# Nanobody variants against an Erysipelotrichales DUF739 protein

The target was a DUF739 family protein from Erysipelotrichales, or possibly one domain of it. Its site combined helical surface with loops and stretches near both ends of the chain, and the binder was a nanobody (VHH).

Target sequence: MGVRANTKISMEYTFDYSKLRGRIREICNTEEAWAVKMGFSDYTKSMRLNNKSNFKSNEIMRCCEILKINKEDIGLYFFTIKN

Starting nanobody: EVKLVESGGGLVQPGGSLRLSCAASGFTFSPDYMGWYRQTPGKQRDLVADIFGEDITSYGDSVKGRFTISRDNTKNTVYLQMNSLKPEDTAVYYCAAIRLDSPLYIYWGQGTQVTVSS

Modelled complex:
């Protein structure tokens, strides 16, 4: 199989935020209420949750604080790959 | 140029152990996230284990208690210690790295085959 130069860089994969969206509704009731707690505009909320931009590291940590997500579950909420 | 190189795969009997390594080079700053995924033909890549930052680890349910991920920050290398291996662990294991300050890019290694069979 051919590989470009030294490393494959793939945009084929996006993150599956289904667990995160479920937790948001469980804890904050709506994505809009959660976005307010995060300090996100509606635009930023949409960009993050629809795989148009990445959550920053500090945003992941704040999200865990707000949503009462244990740190050992970060991978399941933020880094699950959707094909 | 970013490069991820996996090693340590092979054939092992059920109940055996293997240790996978993934050496990452070419990053100006250490990745925010490094992890191991595995894939069987015709299926999507599943999360096996990962490290966020220096020491925040997580595991897929099917490997919890049997696999341990660790990171050597001095070498930008992650390891996956796989104990009590089962035939269902047979897959190609891929190392992944992510820098969250970059666009939606996941850097992947070439994969290393793990086969658990009598």
């Amino acid at each position: 199989m051919g590989v470009r130069a030294n490393t494959k860089i793939s945009m084929e994969y996006t993150f599956d935020y289904s667990k995160l969206r479920g937790r948001i509704r469980e804890i904050c009731n709506t994505e809009e209420a959660w976005a307010v707690k995060m300090g996100f505009s509606d635009y930023t909320k949409s960009m993050r949750l629809n795989n148009k931009s990445n959550f920053k590291s500090n945003e992941i940590m704040r999200c865990c604080e707000i949503l009462k997500i244990n740190k050992e579950d970060i991978g399941l909420y933020f880094f699950t790959i959707k094909n | 140029e970013v490069k991820l190189v996996e090693s340590g795969g092979g054939l092992v009997q059920p109940g055996g152990s293997l240790r996978l390594s993934c050496a990452a080079s070419g990053f100006t700053f250490s990745p925010d996230y490094m992890g191991w995924y595995r894939q069987t033909p015709g299926k999507q890549r599943d999360l096996v284990a990962d490290i966020f930052g220096e020491d925040i680890t997580s595991y897929g349910d099917s490997v919890k208690g049997r696999f341990t991920i660790s990171r050597d920050n001095t070498k930008n290398t992650v390891y996956l210690q796989m104990n009590s291996l089962k035939p269902e662990d047979t897959a190609v294991y891929y190392c992944a790295a992510i820098r969250l300050d970059s666009p939606l890019y996941i850097y992947w290694g070439q994969g290393t085959q793990v086969t658990v069979s009598s």

Residues are numbered sequentially along each chain, without an antibody numbering scheme. In the starting complex, the nanobody's CDR2 lay against a helical patch around target Met61 and Ile74, while CDR3 covered target Phe15, Asn54 and Phe79. The framework also took part, meeting target Tyr13, Ile81 and their neighbors.

All structures and effects on binding described here came from computational prediction, not from experiments. Each design was made from the best design so far and compared with it.

## 1. I98M

Ile98 in CDR3 rested against the rings of target Phe15 and Phe79. With methionine there, the nanobody was a far better predicted binder, and the mutation was carried forward.

Met98 touched the same rings, so its longer, unbranched side chain may simply have fitted them more comfortably. Elsewhere, the backbones of binder Leu4 and Trp108 gained hydrogen bonds to target Thr7 and Lys8, respectively, while binder Asp32 and Leu100 lost interactions with target Ser57. The benefit therefore need not have been entirely local.

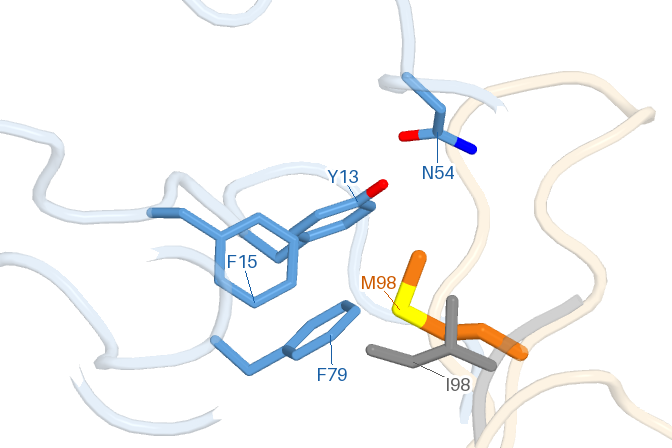
I98M, with the old side chain in gray, the new one in orange, and target Tyr13, Phe15, Asn54 and Phe79 in blue. Dashes in these pictures mark polar contacts in a single prediction; the description keeps to bonds found in a majority of the models.

## 2. G53L

Gly53 in CDR2 had no consistent contact with the target. Leucine made a better predicted binder, which became the best design so far. The new side chain lay against target Met61, probably extending the hydrophobic cover that binder Phe52 and Ile56 already gave that residue.

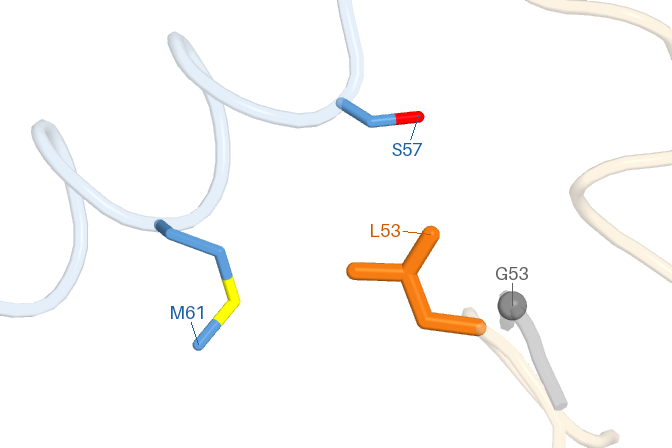
G53L beside target Ser57 and Met61.

## 3. M98I

This mutation put isoleucine back where Met98 met target Phe15 and Phe79, now with Leu53 present. The design was a poorer predicted binder, so methionine stayed. Ile98 still reached both rings, and binder Leu100 regained its contact with target Ser57. Side-chain shape again seemed to matter, with the β-branched residue perhaps less able to adapt to the aromatic pair.

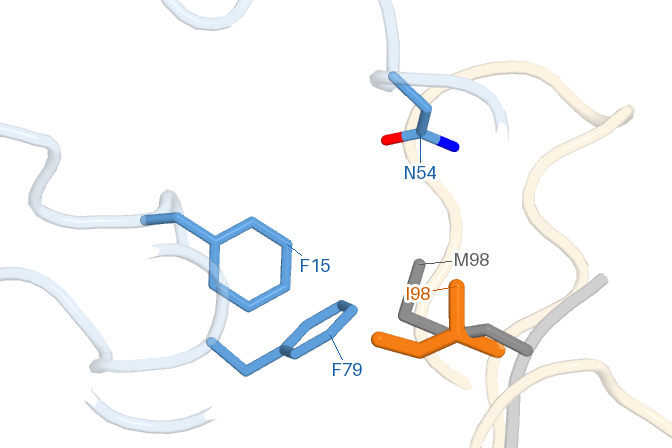
M98I with target Phe15, Asn54 and Phe79.

## 4. Y105V

Tyr105 in CDR3 had touched target Ile9 and Met11 at the start, but had no stable partner in the best design so far. The valine variant was neither a better nor a poorer predicted binder and was not kept. Val105 leaned on target Ile9, while binder Leu104 lost contact with target Lys52 and Ser53, changes that may have been minor or may have canceled out.

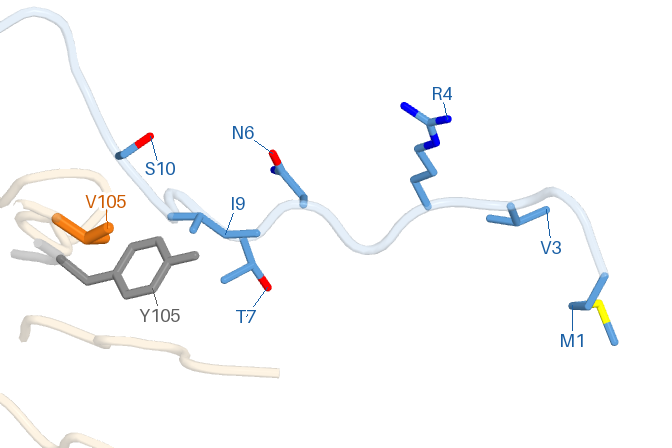
Y105V near the target's N-terminal stretch, including Thr7, Ile9 and Ser10.

## 5. Y105F

Phenylalanine removed only the hydroxyl of the same loosely engaged Tyr105. Predicted binding was essentially unchanged, and tyrosine remained. The new ring just grazed target Lys8 and Ser10, and the result suggested that the hydroxyl had contributed little.

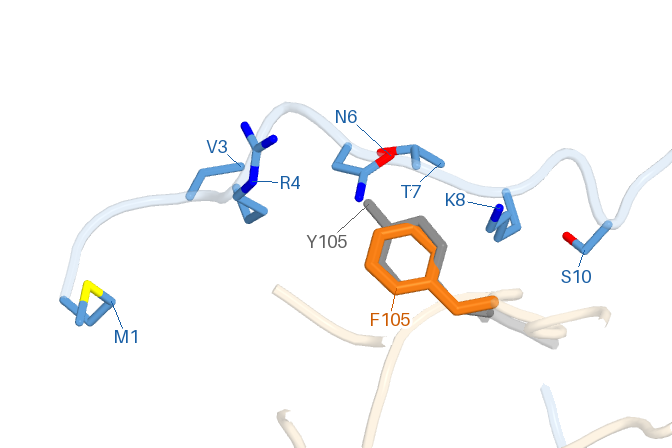
Y105F with nearby target residues, including Asn6, Lys8 and Ser10.

## 6. S58N

Ser58 in CDR2 formed hydrogen bonds to the backbone of target Glu72 and Gly75. Asparagine gave a far poorer predicted binder and was dropped.

Asn58 only brushed those residues, without the hydrogen bonds. Binder Leu47 also came away from target Gly75, and binder Trp108 from target Tyr13, although binder Gln44 gained a hydrogen bond to target Asn83. The longer amide apparently could not reproduce the hydroxyl's geometry and offered little packing in exchange.

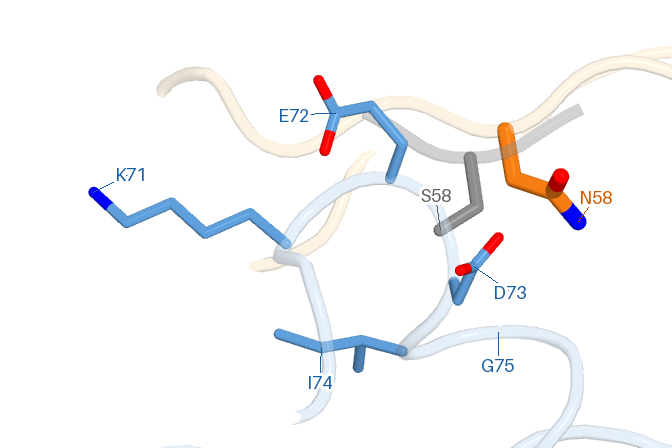
S58N against the target segment from Lys71 to Gly75.

## 7. Y105I

Isoleucine replaced binder Tyr105, which still lacked a firm contact. This was about as good a predicted binder as before, and it was not carried forward. Ile105 made glancing contact with target Ser10, and binder Leu104 again lost target Lys52 and Ser53. With aromatic and aliphatic residues performing alike, this side chain appeared to bear little of the interface.

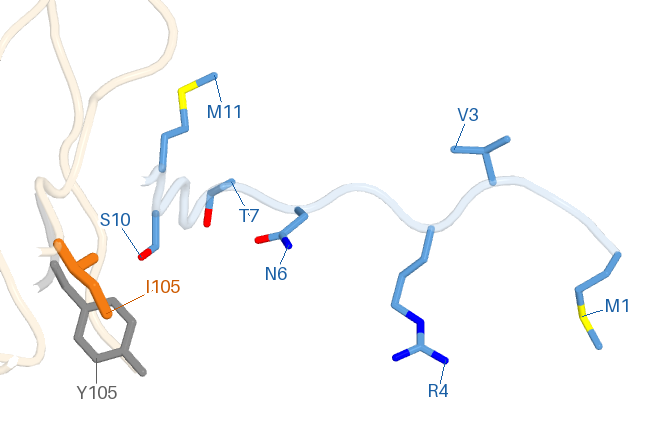
Y105I near target residues including Thr7, Ser10 and Met11.

## 8. M98L

Binder Met98, lying against target Phe15 and Phe79, was changed to leucine. The result was a poorer predicted binder, and methionine was retained. Leu98 scarcely reached Phe15 and no longer engaged Phe79, while binder Trp108 lost its contact with target Tyr13. Both branched residues had now fallen short of methionine, which pointed to reach and flexibility as needs beyond hydrophobicity.

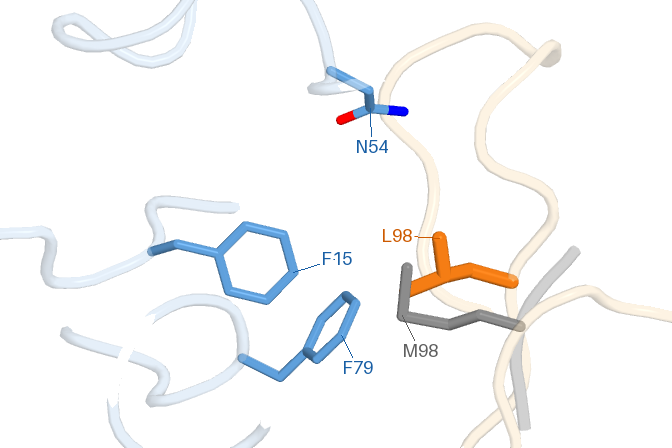
M98L facing target Phe15, Asn54 and Phe79.

## 9. I106L

Ile106 in CDR3 sat against target Phe15. Its isomer leucine made the nanobody a poorer predicted binder and was set aside. Leu106 kept the Phe15 contact, but binder Met98 lost target Phe79. Moving the branch point may have disturbed the methionine, which shared Phe15 with this position.

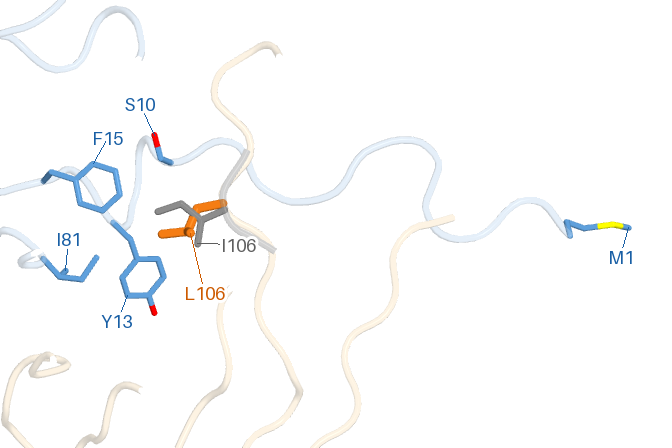
I106L with target residues including Tyr13, Phe15 and Ile81.

## 10. T57V

Thr57 in CDR2 lay at the fringe of the interface, only just reaching target Lys71 and Glu72. Valine yielded a comparable predicted binder, so threonine stayed. Val57 was equally peripheral, and a contact appeared between binder Lys3 and target Asn6. The hydroxyl seemed dispensable when a methyl group preserved the residue's shape.

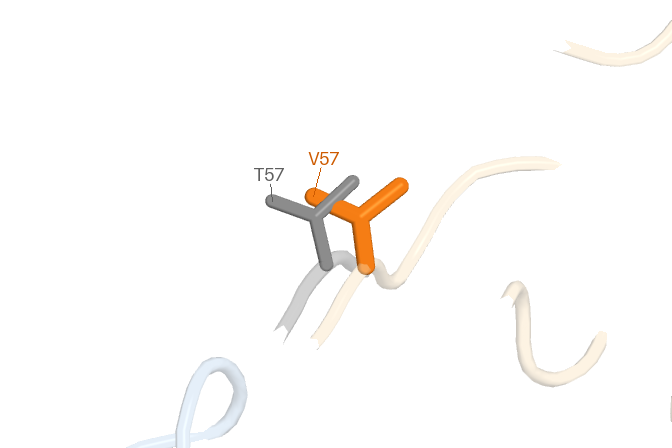
T57V, with no target residue near enough to be drawn.

## 11. I56Y

Ile56 in CDR2 nestled against target Met61 and Lys71. The tyrosine design was a far poorer predicted binder and was discarded.

Tyr56 kept both partners and added target Ile74, and binder Asp32 recovered its hydrogen bond to target Ser57. These contacts did not explain the loss. A bulky ring or a partly buried hydroxyl might have been costly on this patch, but that was conjecture.

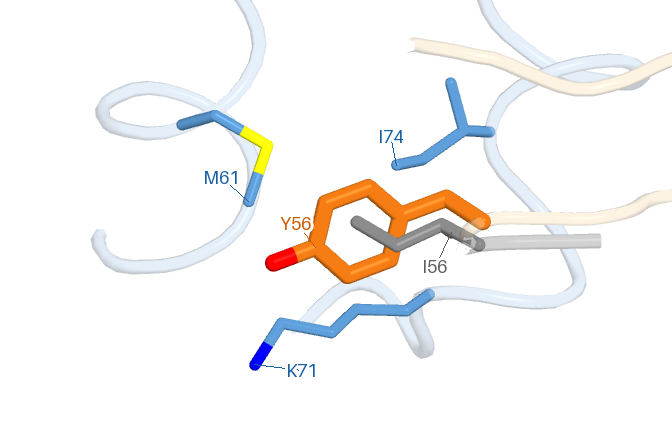
I56Y among target Met61, Lys71 and Ile74.

## 12. D32F

Asp32 in CDR1 made only marginal contact with target Ser57 in the best design so far. Phenylalanine produced a far poorer predicted binder, and aspartate was kept. The complex could not be modelled reliably, so no new contacts could be assigned. Possibly a large nonpolar ring did not fit where the small charged residue had been.

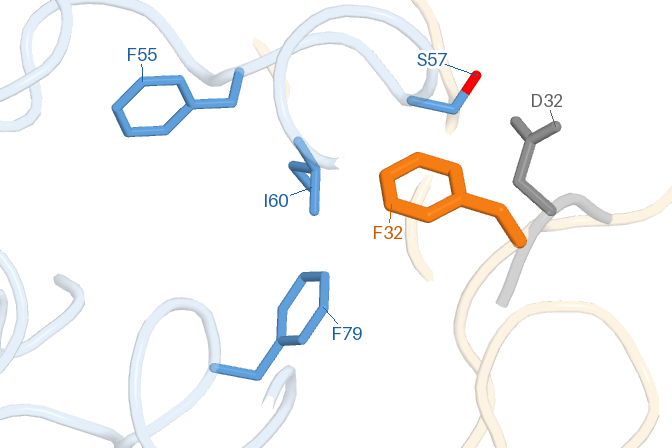
D32F with target Phe55, Ser57, Ile60 and Phe79.

## 13. T57D

Aspartate introduced a negative charge at binder Thr57, which skirted target Lys71 and Glu72. This was a far poorer predicted binder and went no further.

Asp57 itself remained peripheral, but the adjacent Ser58 lost its hydrogen bond to the backbone of target Glu72 and merely rested against that residue. Since valine had been tolerated, the charge was the likelier problem than the missing hydroxyl, perhaps through repulsion from Glu72.

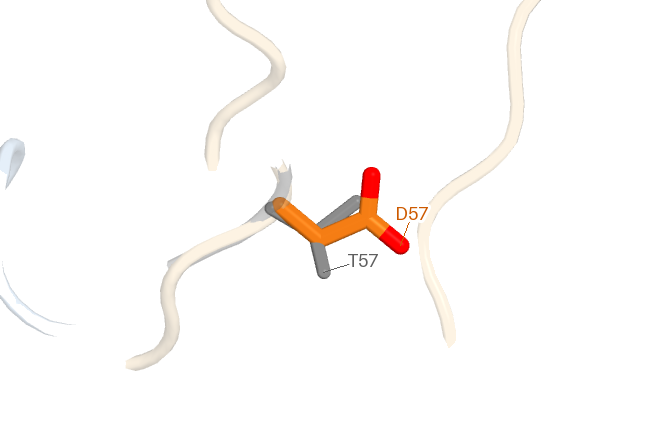
T57D, shown without target residues because none lay close enough.

## 14. I106Q

Binder Ile106, in contact with target Phe15, was exchanged for polar glutamine. The design was a better predicted binder and became the best design so far, with Gln106 joining Met98 and Leu53.

Gln106 left Phe15 to lie against target Tyr13 and hydrogen-bond to its backbone, while its own backbone bonded to target Ser10. The backbone of binder Leu100 gained a hydrogen bond to target Asn54, although binder Leu104 lost target Lys52 and Ser53. The amide probably helped by satisfying a backbone group of the target loop, which neither an isoleucine nor a leucine side chain could do.

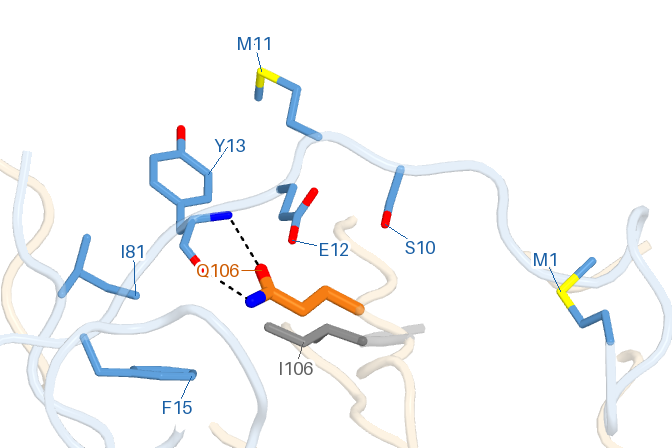
I106Q alongside target Ser10 to Tyr13, Phe15 and Ile81.

## 15. S58Y

Tyrosine took the place of binder Ser58, the hydrogen-bond partner of the target backbone at Glu72 and Gly75. The two designs were similar predicted binders, and serine was retained.

The nanobody shifted on the target, with Tyr58 lying across target Glu72, Gly75 and Leu76, and binder Leu47 reaching target Phe79. This added packing plausibly compensated for the lost hydrogen bonds, as asparagine had failed to do in an earlier background.

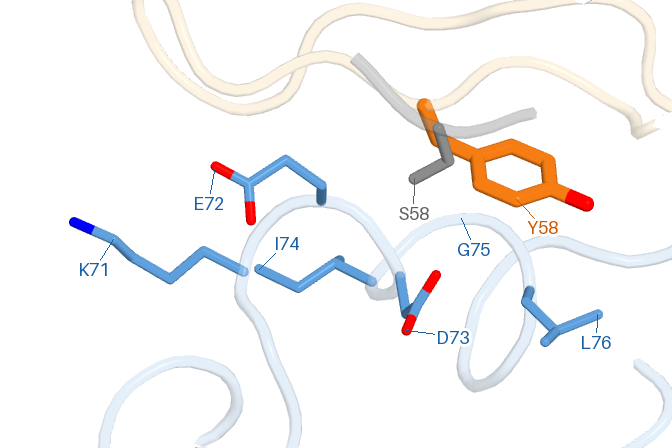
S58Y against the target segment from Lys71 to Leu76.

## 16. L100W

Leu100 in CDR3 touched target Phe79 and made a hydrogen bond through its backbone to target Asn54. With tryptophan, the nanobody was a far poorer predicted binder, so leucine stayed.

Trp100 kept Phe79, reached target Lys56 and bonded to the backbone of target Phe55, but the bond to Asn54 was gone. Accommodating the indole may have pulled CDR3 from a favorable position, though the contacts alone hardly accounted for so large a drop.

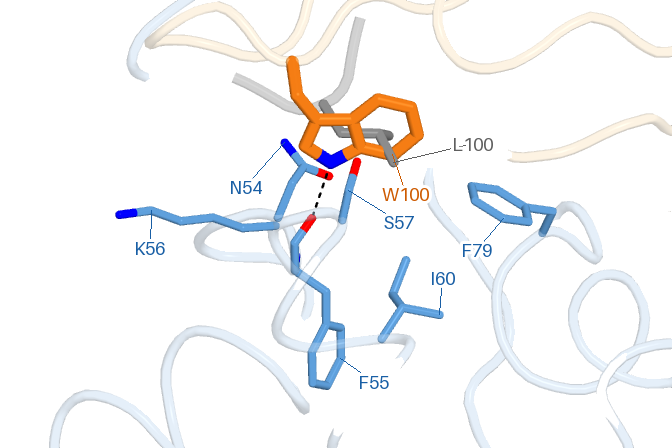
L100W with target Asn54 to Ser57, Ile60 and Phe79.

## What the predictions favored

The best design overall was design 14, G53L+I98M+I106Q. It was a far better predicted binder than the starting nanobody, and its interface was modelled with confidence.

Its sequence: EVKLVESGGGLVQPGGSLRLSCAASGFTFSPDYMGWYRQTPGKQRDLVADIFLEDITSYGDSVKGRFTISRDNTKNTVYLQMNSLKPEDTAVYYCAAMRLDSPLYQYWGQGTQVTVSS

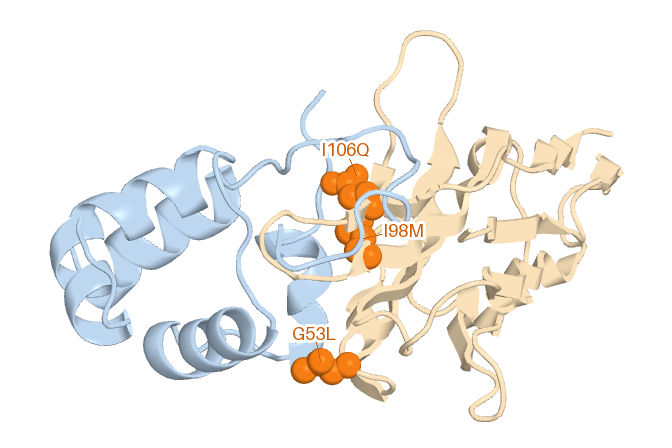
The whole complex, with the target in pale blue, the binder in pale orange and the side chains of Leu53, Met98 and Gln106 as orange spheres.

Target Phe79 was a hub of the modelled interface, touched by binder Tyr33, Phe52, Met98 and Leu100, with its backbone bonded to binder Tyr37. Framework Tyr37, Arg45 and Trp108 together held target Tyr13 and Ile81, and Phe52 spread over the helical patch. Of these binder positions only 98 and 100 were varied, so the roles of the others rested on contacts alone.

The predictions favored flexible, unbranched methionine at binder position 98 against target Phe15 and Phe79, and medium-sized aliphatic residues at 53 and 56 around target Met61 and at 100 beside Phe79. Where target backbone was accessible, they favored polar groups of suitable length: glutamine at 106 and serine at 58, where tyrosine did about as well, apparently through packing. Position 105 tolerated every hydrophobic replacement tried, and 57 accepted either threonine or valine.

They argued against branched residues at binder position 98, leucine at 106, asparagine at 58, a negative charge at 57, and the large aromatics tried at 32, 56 and 100, even when these reached additional target residues.